The target was a bacterial tryptophan 2,3-dioxygenase.

Target sequence: MRHHGVDAPNGDDDAARTARLTALASLYRDHSSPDRALLHEVCELFVDHDEAIARWRFHHTLMAAREIGTRHGTGGSLGVDYLRSTVDRRFFPELWEVRALL

Starting minibinder sequence: MRDRIRESWRRIAERLRAVRDVDADADRFDVERLIPLMRRGLEFLSSDDFSPEAIEEATERSAEDAREILDAAIELIRR

Backbone model:
Amino acid sequence: MRHHGVDAPNGDDDAARTARLTALASLYRDHSSPDRALLHEVCELFVDHDEAIARWRFHHTLMAAREIGTRHGTGGSLGVDYLRSTVDRRFFPELWEVRALL
Amino acid sequence: MRDRIRESWRRIAERLRAVRDVDADADRFDVERLIPLMRRGLEFLSSDDFSPEAIEEATERSAEDAREILDAAIELIRR
Repeated sequence: MRHHGVDAPNGDDDAARTARLTALASLYRDHSSPDRALLHEVCELFVDHDEAIARWRFHHTLMAAREIGTRHGTGGSLGVDYLRSTVDRRFFPELWEVRALL
Repeated sequence: MRDRIRESWRRIAERLRAVRDVDADADRFDVERLIPLMRRGLEFLSSDDFSPEAIEEATERSAEDAREILDAAIELIRR
């Protein structure tokens, strides 16, 4: 959906995202200074968090699939189906996307 | 599996505290906002509530706070 009267319709969000990815890529390429080393370590902690949650989601999806009780809404009507729907979700998608730019 | 998530969050919280202790410029990174985020995650994992909905709600709320911290970190990088 475009607004021809503006220079960057949905592109404003894309340009902002590109600028954020560029900044993150520069950090990942060079974090030798103390300040950049600190920021890089925290970004890696956020990636560790995403990985831990993704592993938890995948594991619980498998556990739920092995239980027959889910057909009666056992463990809540949104439990198994909700968790399965979120398997690919990331809390910090830009920290994953930046890897491809390096 | 819950034990692995607890360990990951504990390590993250310990590293965030260490960052605060080591660098006088840690205020630029606002570490004080990160520690409550990680503590919230640890408190949830210590509860008796194992519902997938409860875990997802707690982690999503923590991630919203962390996105603000990531925004601040990106602004520091761009300076």

All structures and effects described here came from prediction rather than measurement, and real binding may differ.

Variant 1 placed glycine at the binder's Ala63, which rested on target Phe91, and phenylalanine at Asp71, which grazed target Arg20. Its predicted classification was affinity-reducing relative to the parent sequence, the best design so far. No reliable binding arrangement emerged. Glycine may have loosened the third helix, although the two substitutions could not be separated.

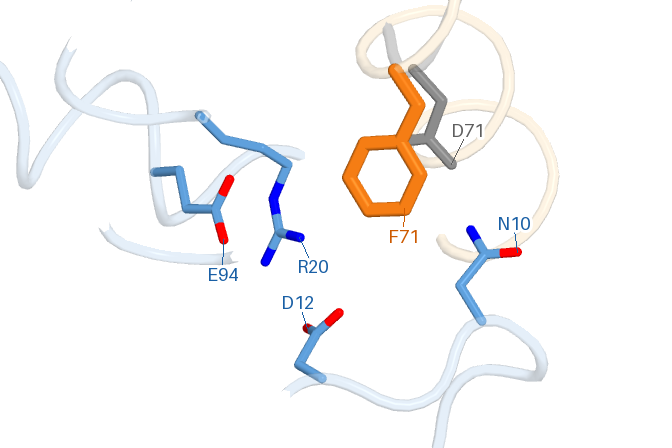
Phenylalanine in place of binder Asp71, with target Arg20 and Glu94; in close-ups the old side chain is gray, the new one orange and target residues blue. Throughout, dashed lines are the polar contacts of just the one model drawn; some don't hold up in repeat predictions, and the text doesn't count them.

Variant 2 had aspartate in place of binder Ser8, which lacked a stable contact, and glutamine in place of Glu56, which paired with target Arg57 and lay against target Tyr82. It was expected to bind less avidly than the parent sequence. Its placement was uncertain, and either the added charge or the lost salt bridge could have contributed.

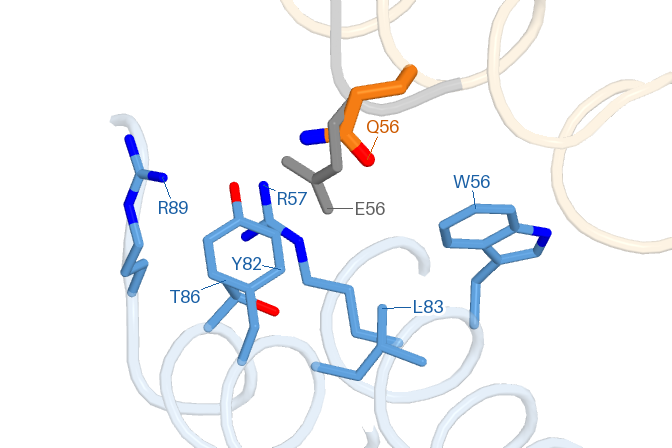
Glutamine in place of binder Glu56, with target Arg57, Tyr82 and Arg89.

Variant 3 carried glutamine in place of binder Glu60 and glutamate in place of Leu76, which had touched target Phe91 and Leu39, respectively. Computationally, it bound unfavorably compared with the parent sequence. It could not be docked with confidence, plausibly because a carboxylate suited the hydrophobic Leu39 poorly.

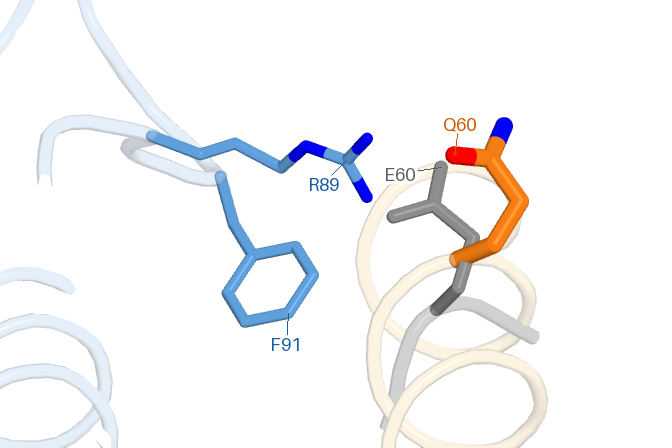
Glutamine in place of binder Glu60, overlaid on the earlier pose, with target Arg89 and Phe91.

Variant 4 had arginine in place of binder Ala18, which made no lasting contact, and tyrosine in place of Thr59, which met target Ile53 and Phe91. It was predicted to be affinity-enhancing and became the parent sequence. Tyr59 lay against target Arg89, Arg90 and Phe91, while binder Glu56 gained contact with target Thr86 and a salt bridge to Arg89. Arg18 found no stable partner, suggesting that the aromatic ring, suited to both arginine and phenylalanine neighbors, mattered more.

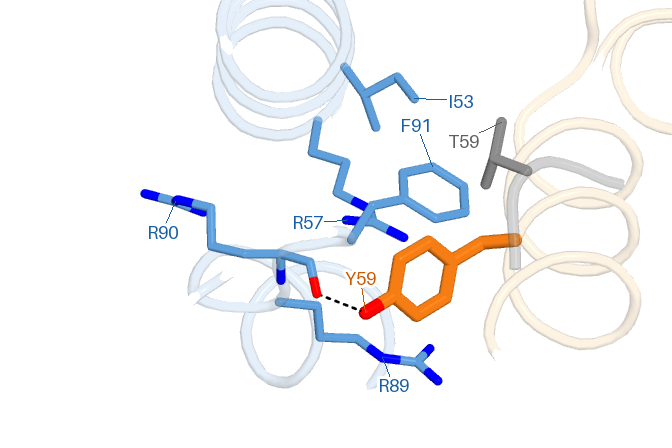
Tyrosine in place of binder Thr59, with target Arg89, Arg90 and Phe91.

Variant 5 introduced lysine in place of both binder Leu45, which touched target His49, and Tyr59, which contacted target Arg89, Arg90 and Phe91. It was expected to bind far less avidly than the parent sequence. No dependable complex formed in the model. Two large side chains had given way to cations, one probably repelled by the target arginines.

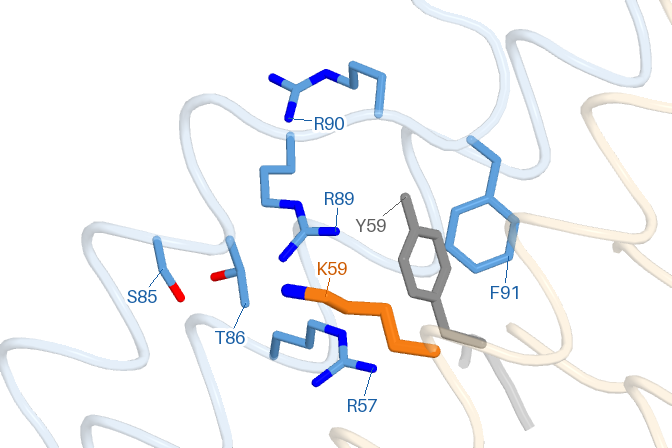
Lysine in place of binder Tyr59, with target Arg89, Arg90 and Phe91.

Variant 6 had leucine in place of binder Arg28, which brushed target Asp35, and lysine in place of Glu56, which bridged to target Arg57 and Arg89 and touched Tyr82 and Thr86. Computationally, it bound comparably to the parent sequence, which was retained. Neither new residue held a contact. The binder shifted, bringing its Leu45 onto target Trp56 and moving its Ile55 from Trp56 to target Tyr82, which may have offset the lost salt bridges.

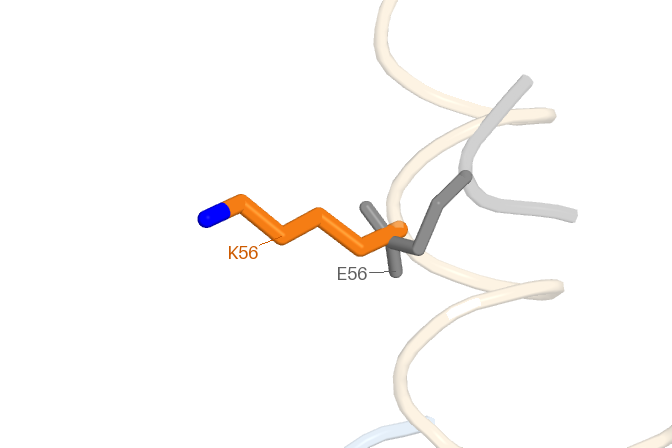
Lysine in place of binder Glu56, with the old binder overlaid on the new pose and no target residue near enough to draw.

Variant 7 carried phenylalanine in place of binder Trp9, a neighbor of target His49, and methionine in place of the salt-bridging Glu56. Its predicted classification was affinity-reducing. Phe9 lost the contact, and Met56 leaned on target Ile53 and Arg57. Binder Tyr59 left target Arg89 for Ile53 and a hydrogen bond to Asp50. The new packing apparently did not repay these losses.

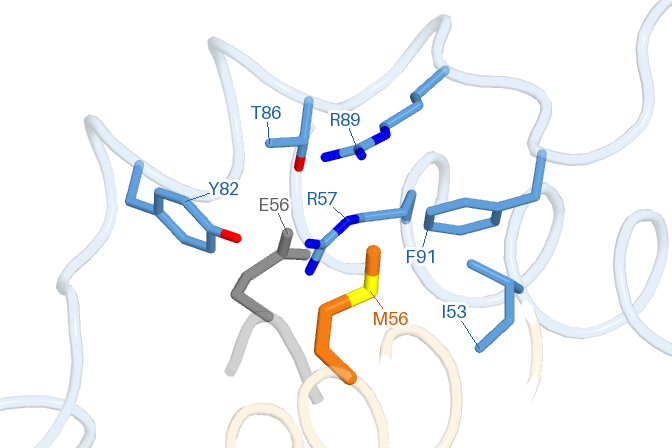
Methionine in place of binder Glu56, with target Ile53, Arg57 and Arg89.

Variant 8 had valine in place of binder Gly41, which had no regular partner, and glutamate in place of Asp71, at the fringe of target Arg20. It was expected to bind far less avidly than the parent sequence. Its position was unresolved. The contacts offered no explanation, although a branched side chain might have crowded the second helix.

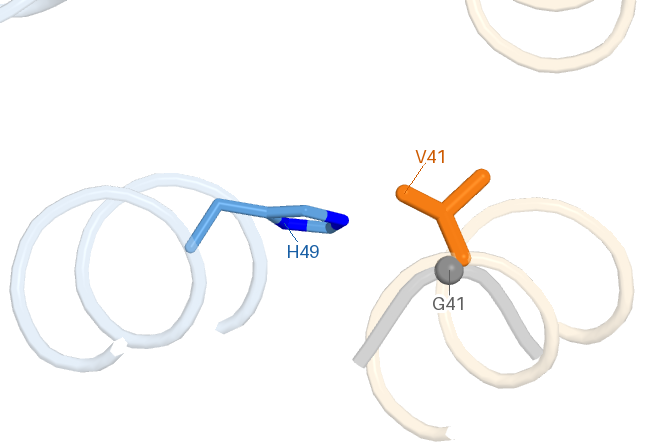
Valine in place of binder Gly41, with target His49.

Variant 9 carried isoleucine in place of binder Val31, which grazed target Leu38, and phenylalanine in place of Glu56, the partner of target Arg57 and Arg89. Computationally, it bound unfavorably compared with the parent sequence. Neither new side chain engaged the target steadily. Binder Tyr59 gained target Ile53, seemingly too little to replace the salt bridges.

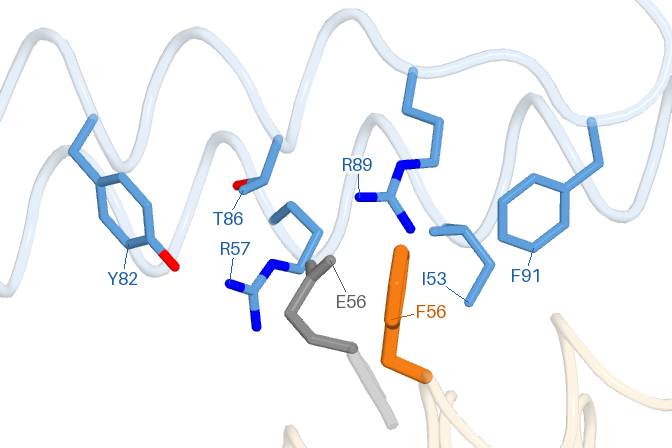
Phenylalanine in place of binder Glu56, with target Ile53, Arg57 and Arg89.

Variant 10 had glutamine in place of the same binder Glu56 and threonine in place of Asp71, which skimmed target Arg20. It was predicted to be strongly affinity-reducing, and yielded no trustworthy arrangement. Removing two negative charges near target arginines was a possible cause, although variant 6 had tolerated losing Glu56.

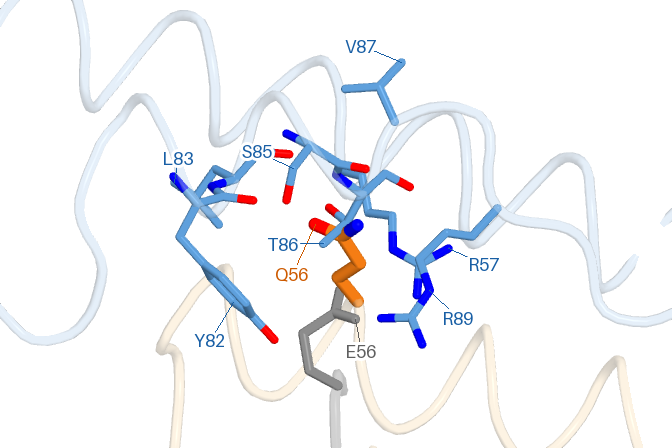
Glutamine in place of binder Glu56, overlaid on the earlier pose, with target Arg57, Tyr82 and Arg89.

Variant 11 had alanine in place of binder Val19 and lysine in place of Ala63, both then without stable contacts, and phenylalanine in place of Leu70, which touched target Phe92 and Leu95. It was expected to bind more avidly than the parent sequence and replaced it. Phe70 kept both partners and added target Leu24 and Glu94, Lys63 lay along target Phe91, and Ala19 brushed target Leu38. As the binder shifted, its Leu45 gained packing and a backbone hydrogen bond with target Trp56, while its Glu56 lost the bridge to target Arg57. Fuller coverage of the hydrophobic surface probably helped, though no substitution was tested alone.

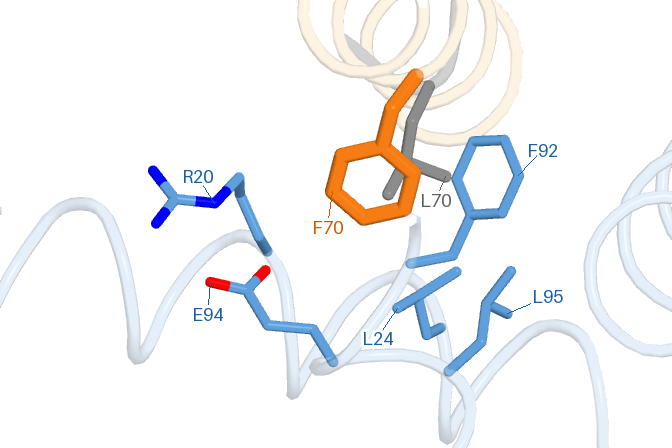
Phenylalanine in place of binder Leu70, with target Leu24, Phe92, Glu94 and Leu95.

Variant 12 had valine in place of binder Ile5, alanine in place of Arg15, glutamine in place of Val22 and serine in place of Ala66. Ile5 and Val22 had no consistent contacts, Arg15 paired with target Glu41, and Ala66 touched target Phe91 and Phe92. Computationally, it bound favorably compared with the parent sequence, and all four substitutions were kept. Val5 met target Ala52 and Ile53, Gln22 reached target Leu38, Ala15 made only glancing contacts, and Ser66 held both phenylalanines. Binder Ser8 hydrogen-bonded to target His49 as binder Trp9 left it, and binder Asp23 no longer lay near the like-charged target Asp35. The first helix may have seated better, outweighing the lost salt bridge.

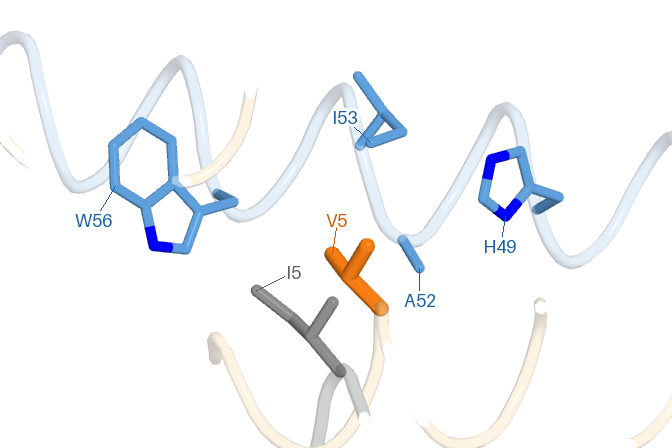
Valine in place of binder Ile5, with target His49, Ala52 and Ile53.

Variant 13 carried alanine in place of binder Met1, which lay across target Arg55, Trp56 and His59, and glutamate in place of Ala73, which just reached target Phe46. Its predicted classification was strongly affinity-reducing. No convincing complex was obtained. Lost methionine packing and a charge facing a hydrophobic patch were both plausible causes.

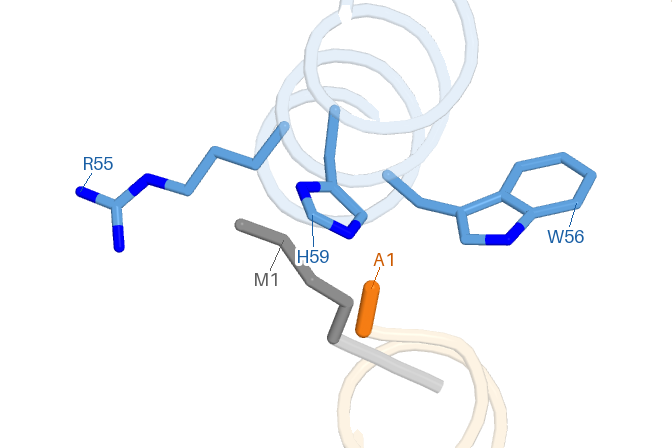
Alanine in place of binder Met1, with target Arg55, Trp56 and His59.

Variant 14 introduced leucine in place of both binder Ser47, which lightly touched target Trp56, Arg57 and His60, and Arg67, which paired with target Glu94 but lay near the like-charged Arg20. It was expected to bind far less avidly than the parent sequence. Leu47 grazed only His60, and Leu67 met target Phe92. The salt bridge disappeared, as did the backbone hydrogen bond from binder Leu45 to target Arg57, and the added hydrophobic contacts apparently failed to compensate.

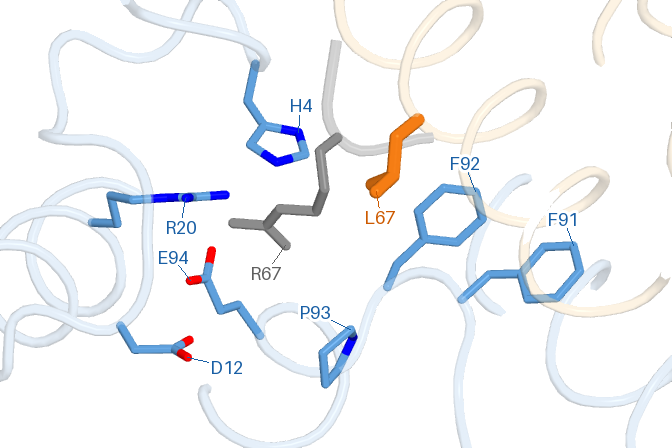
Leucine in place of binder Arg67, with target Arg20, Phe92 and Glu94.

Variant 15 had alanine in place of binder Ser8, glutamine in place of Tyr59 and isoleucine in place of Arg78. Ser8 hydrogen-bonded to target His49, Tyr59 touched target Arg89 and Phe91, and Arg78 touched target Ala23. Computationally, it bound very unfavorably compared with the parent sequence. Ala8 lost His49, Gln59 kept Phe91 and hydrogen-bonded to target Arg57, and Ile78 stayed on Ala23. The binder moved and its Val5 lost both partners, suggesting that the hydroxyl, the ring or both had helped hold it in position.

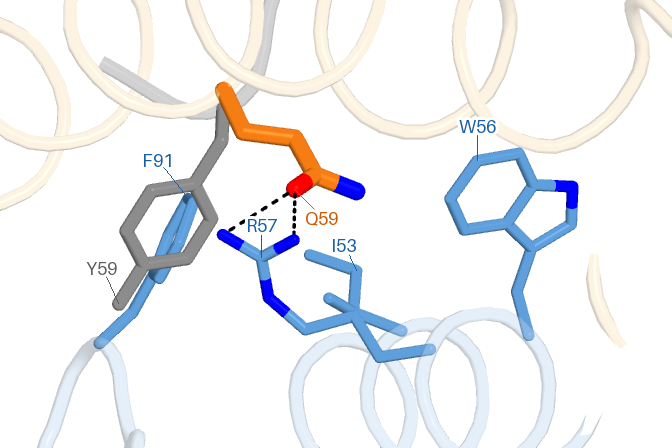
Glutamine in place of binder Tyr59, with the old binder overlaid on the new pose and target Arg57 and Phe91 shown.

Variant 16 had alanine in place of binder Arg2, proline in place of Asp21, glycine in place of Asp48 and glutamate in place of Pro52. Arg2 grazed target Trp56, Asp21 had no fixed partner, Asp48 grazed target Trp56 and His60, and Pro52 rested on target Tyr82. It was predicted to be strongly affinity-reducing and could not be placed reliably. A helical proline, a looser loop or lost packing could each have been responsible.

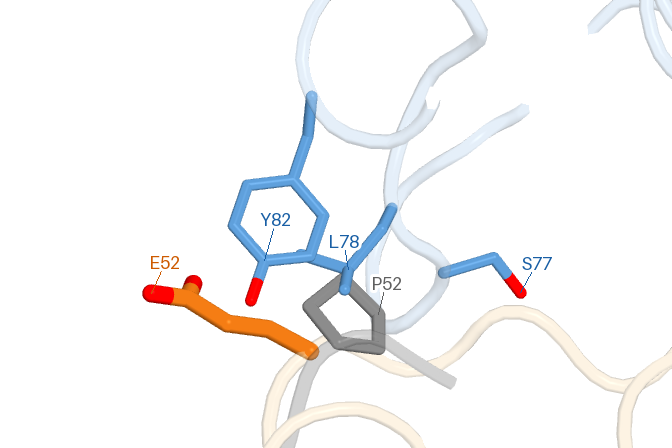
Glutamate in place of binder Pro52, with target Ser77, Leu78 and Tyr82.

Variant 17 carried glutamate in place of binder Asp71 and valine in place of Ala73, which had only brushed target Arg20 and Phe46, respectively. It was expected to bind more avidly than the parent sequence and was adopted. Val73 nestled against target Val42 and Phe46, Glu71 remained peripheral, and binder Leu45 gained target Ile53. Valine filling hydrophobic space was the likelier cause, since Glu71 added no contact and had also appeared in the poorly predicted variant 8.

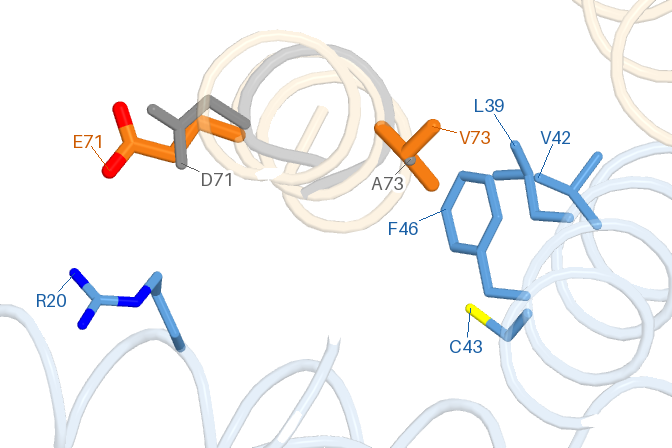
Valine in place of binder Ala73 and glutamate in place of Asp71, with target Arg20, Val42 and Phe46.

Variant 17 was the best design overall, combining the substitutions of variants 4, 11, 12 and 17. It was predicted to bind far better than the starting design, with a confidently modelled interface.

Final sequence: MRDRVRESWRRIAEALRRARDQDADADRFDVERLIPLMRRGLEFLSSDDFSPEAIEEAYERSKEDSREIFEAVIELIRR

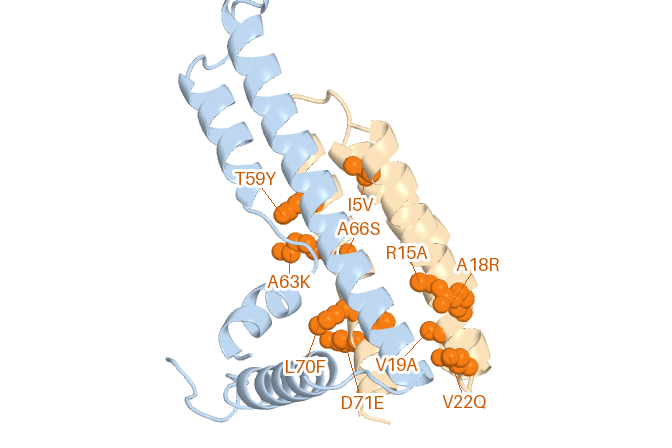
The final complex, with the target pale blue, the binder pale orange and side chains differing from the start as orange spheres.

The predictions favored broad hydrophobic coverage by the binder's third helix: tyrosine at 59 against target Arg89 and Phe91, phenylalanine at 70 among target Leu24, Phe46, Phe92 and Leu95, valine at 73 against target Val42 and Phe46, and leucine at 76 on target Leu39. Elsewhere, the favored binder had Met1 on target Trp56, a compact Val5 on target Ala52 and Ile53, Leu45 on target Ile53 and Phe91, and the Ser8 hydroxyl bonded to target His49. An acid at binder position 56 suited target Arg89 and Tyr82, although one shifted variant managed without it. Because substitutions always came in groups, individual contributions remained inferred. The predictions disfavored variants that put charges at binder positions 45, 73 or 76, removed the ring at 59, exchanged Arg67 for leucine, or introduced glycine or proline within a helix.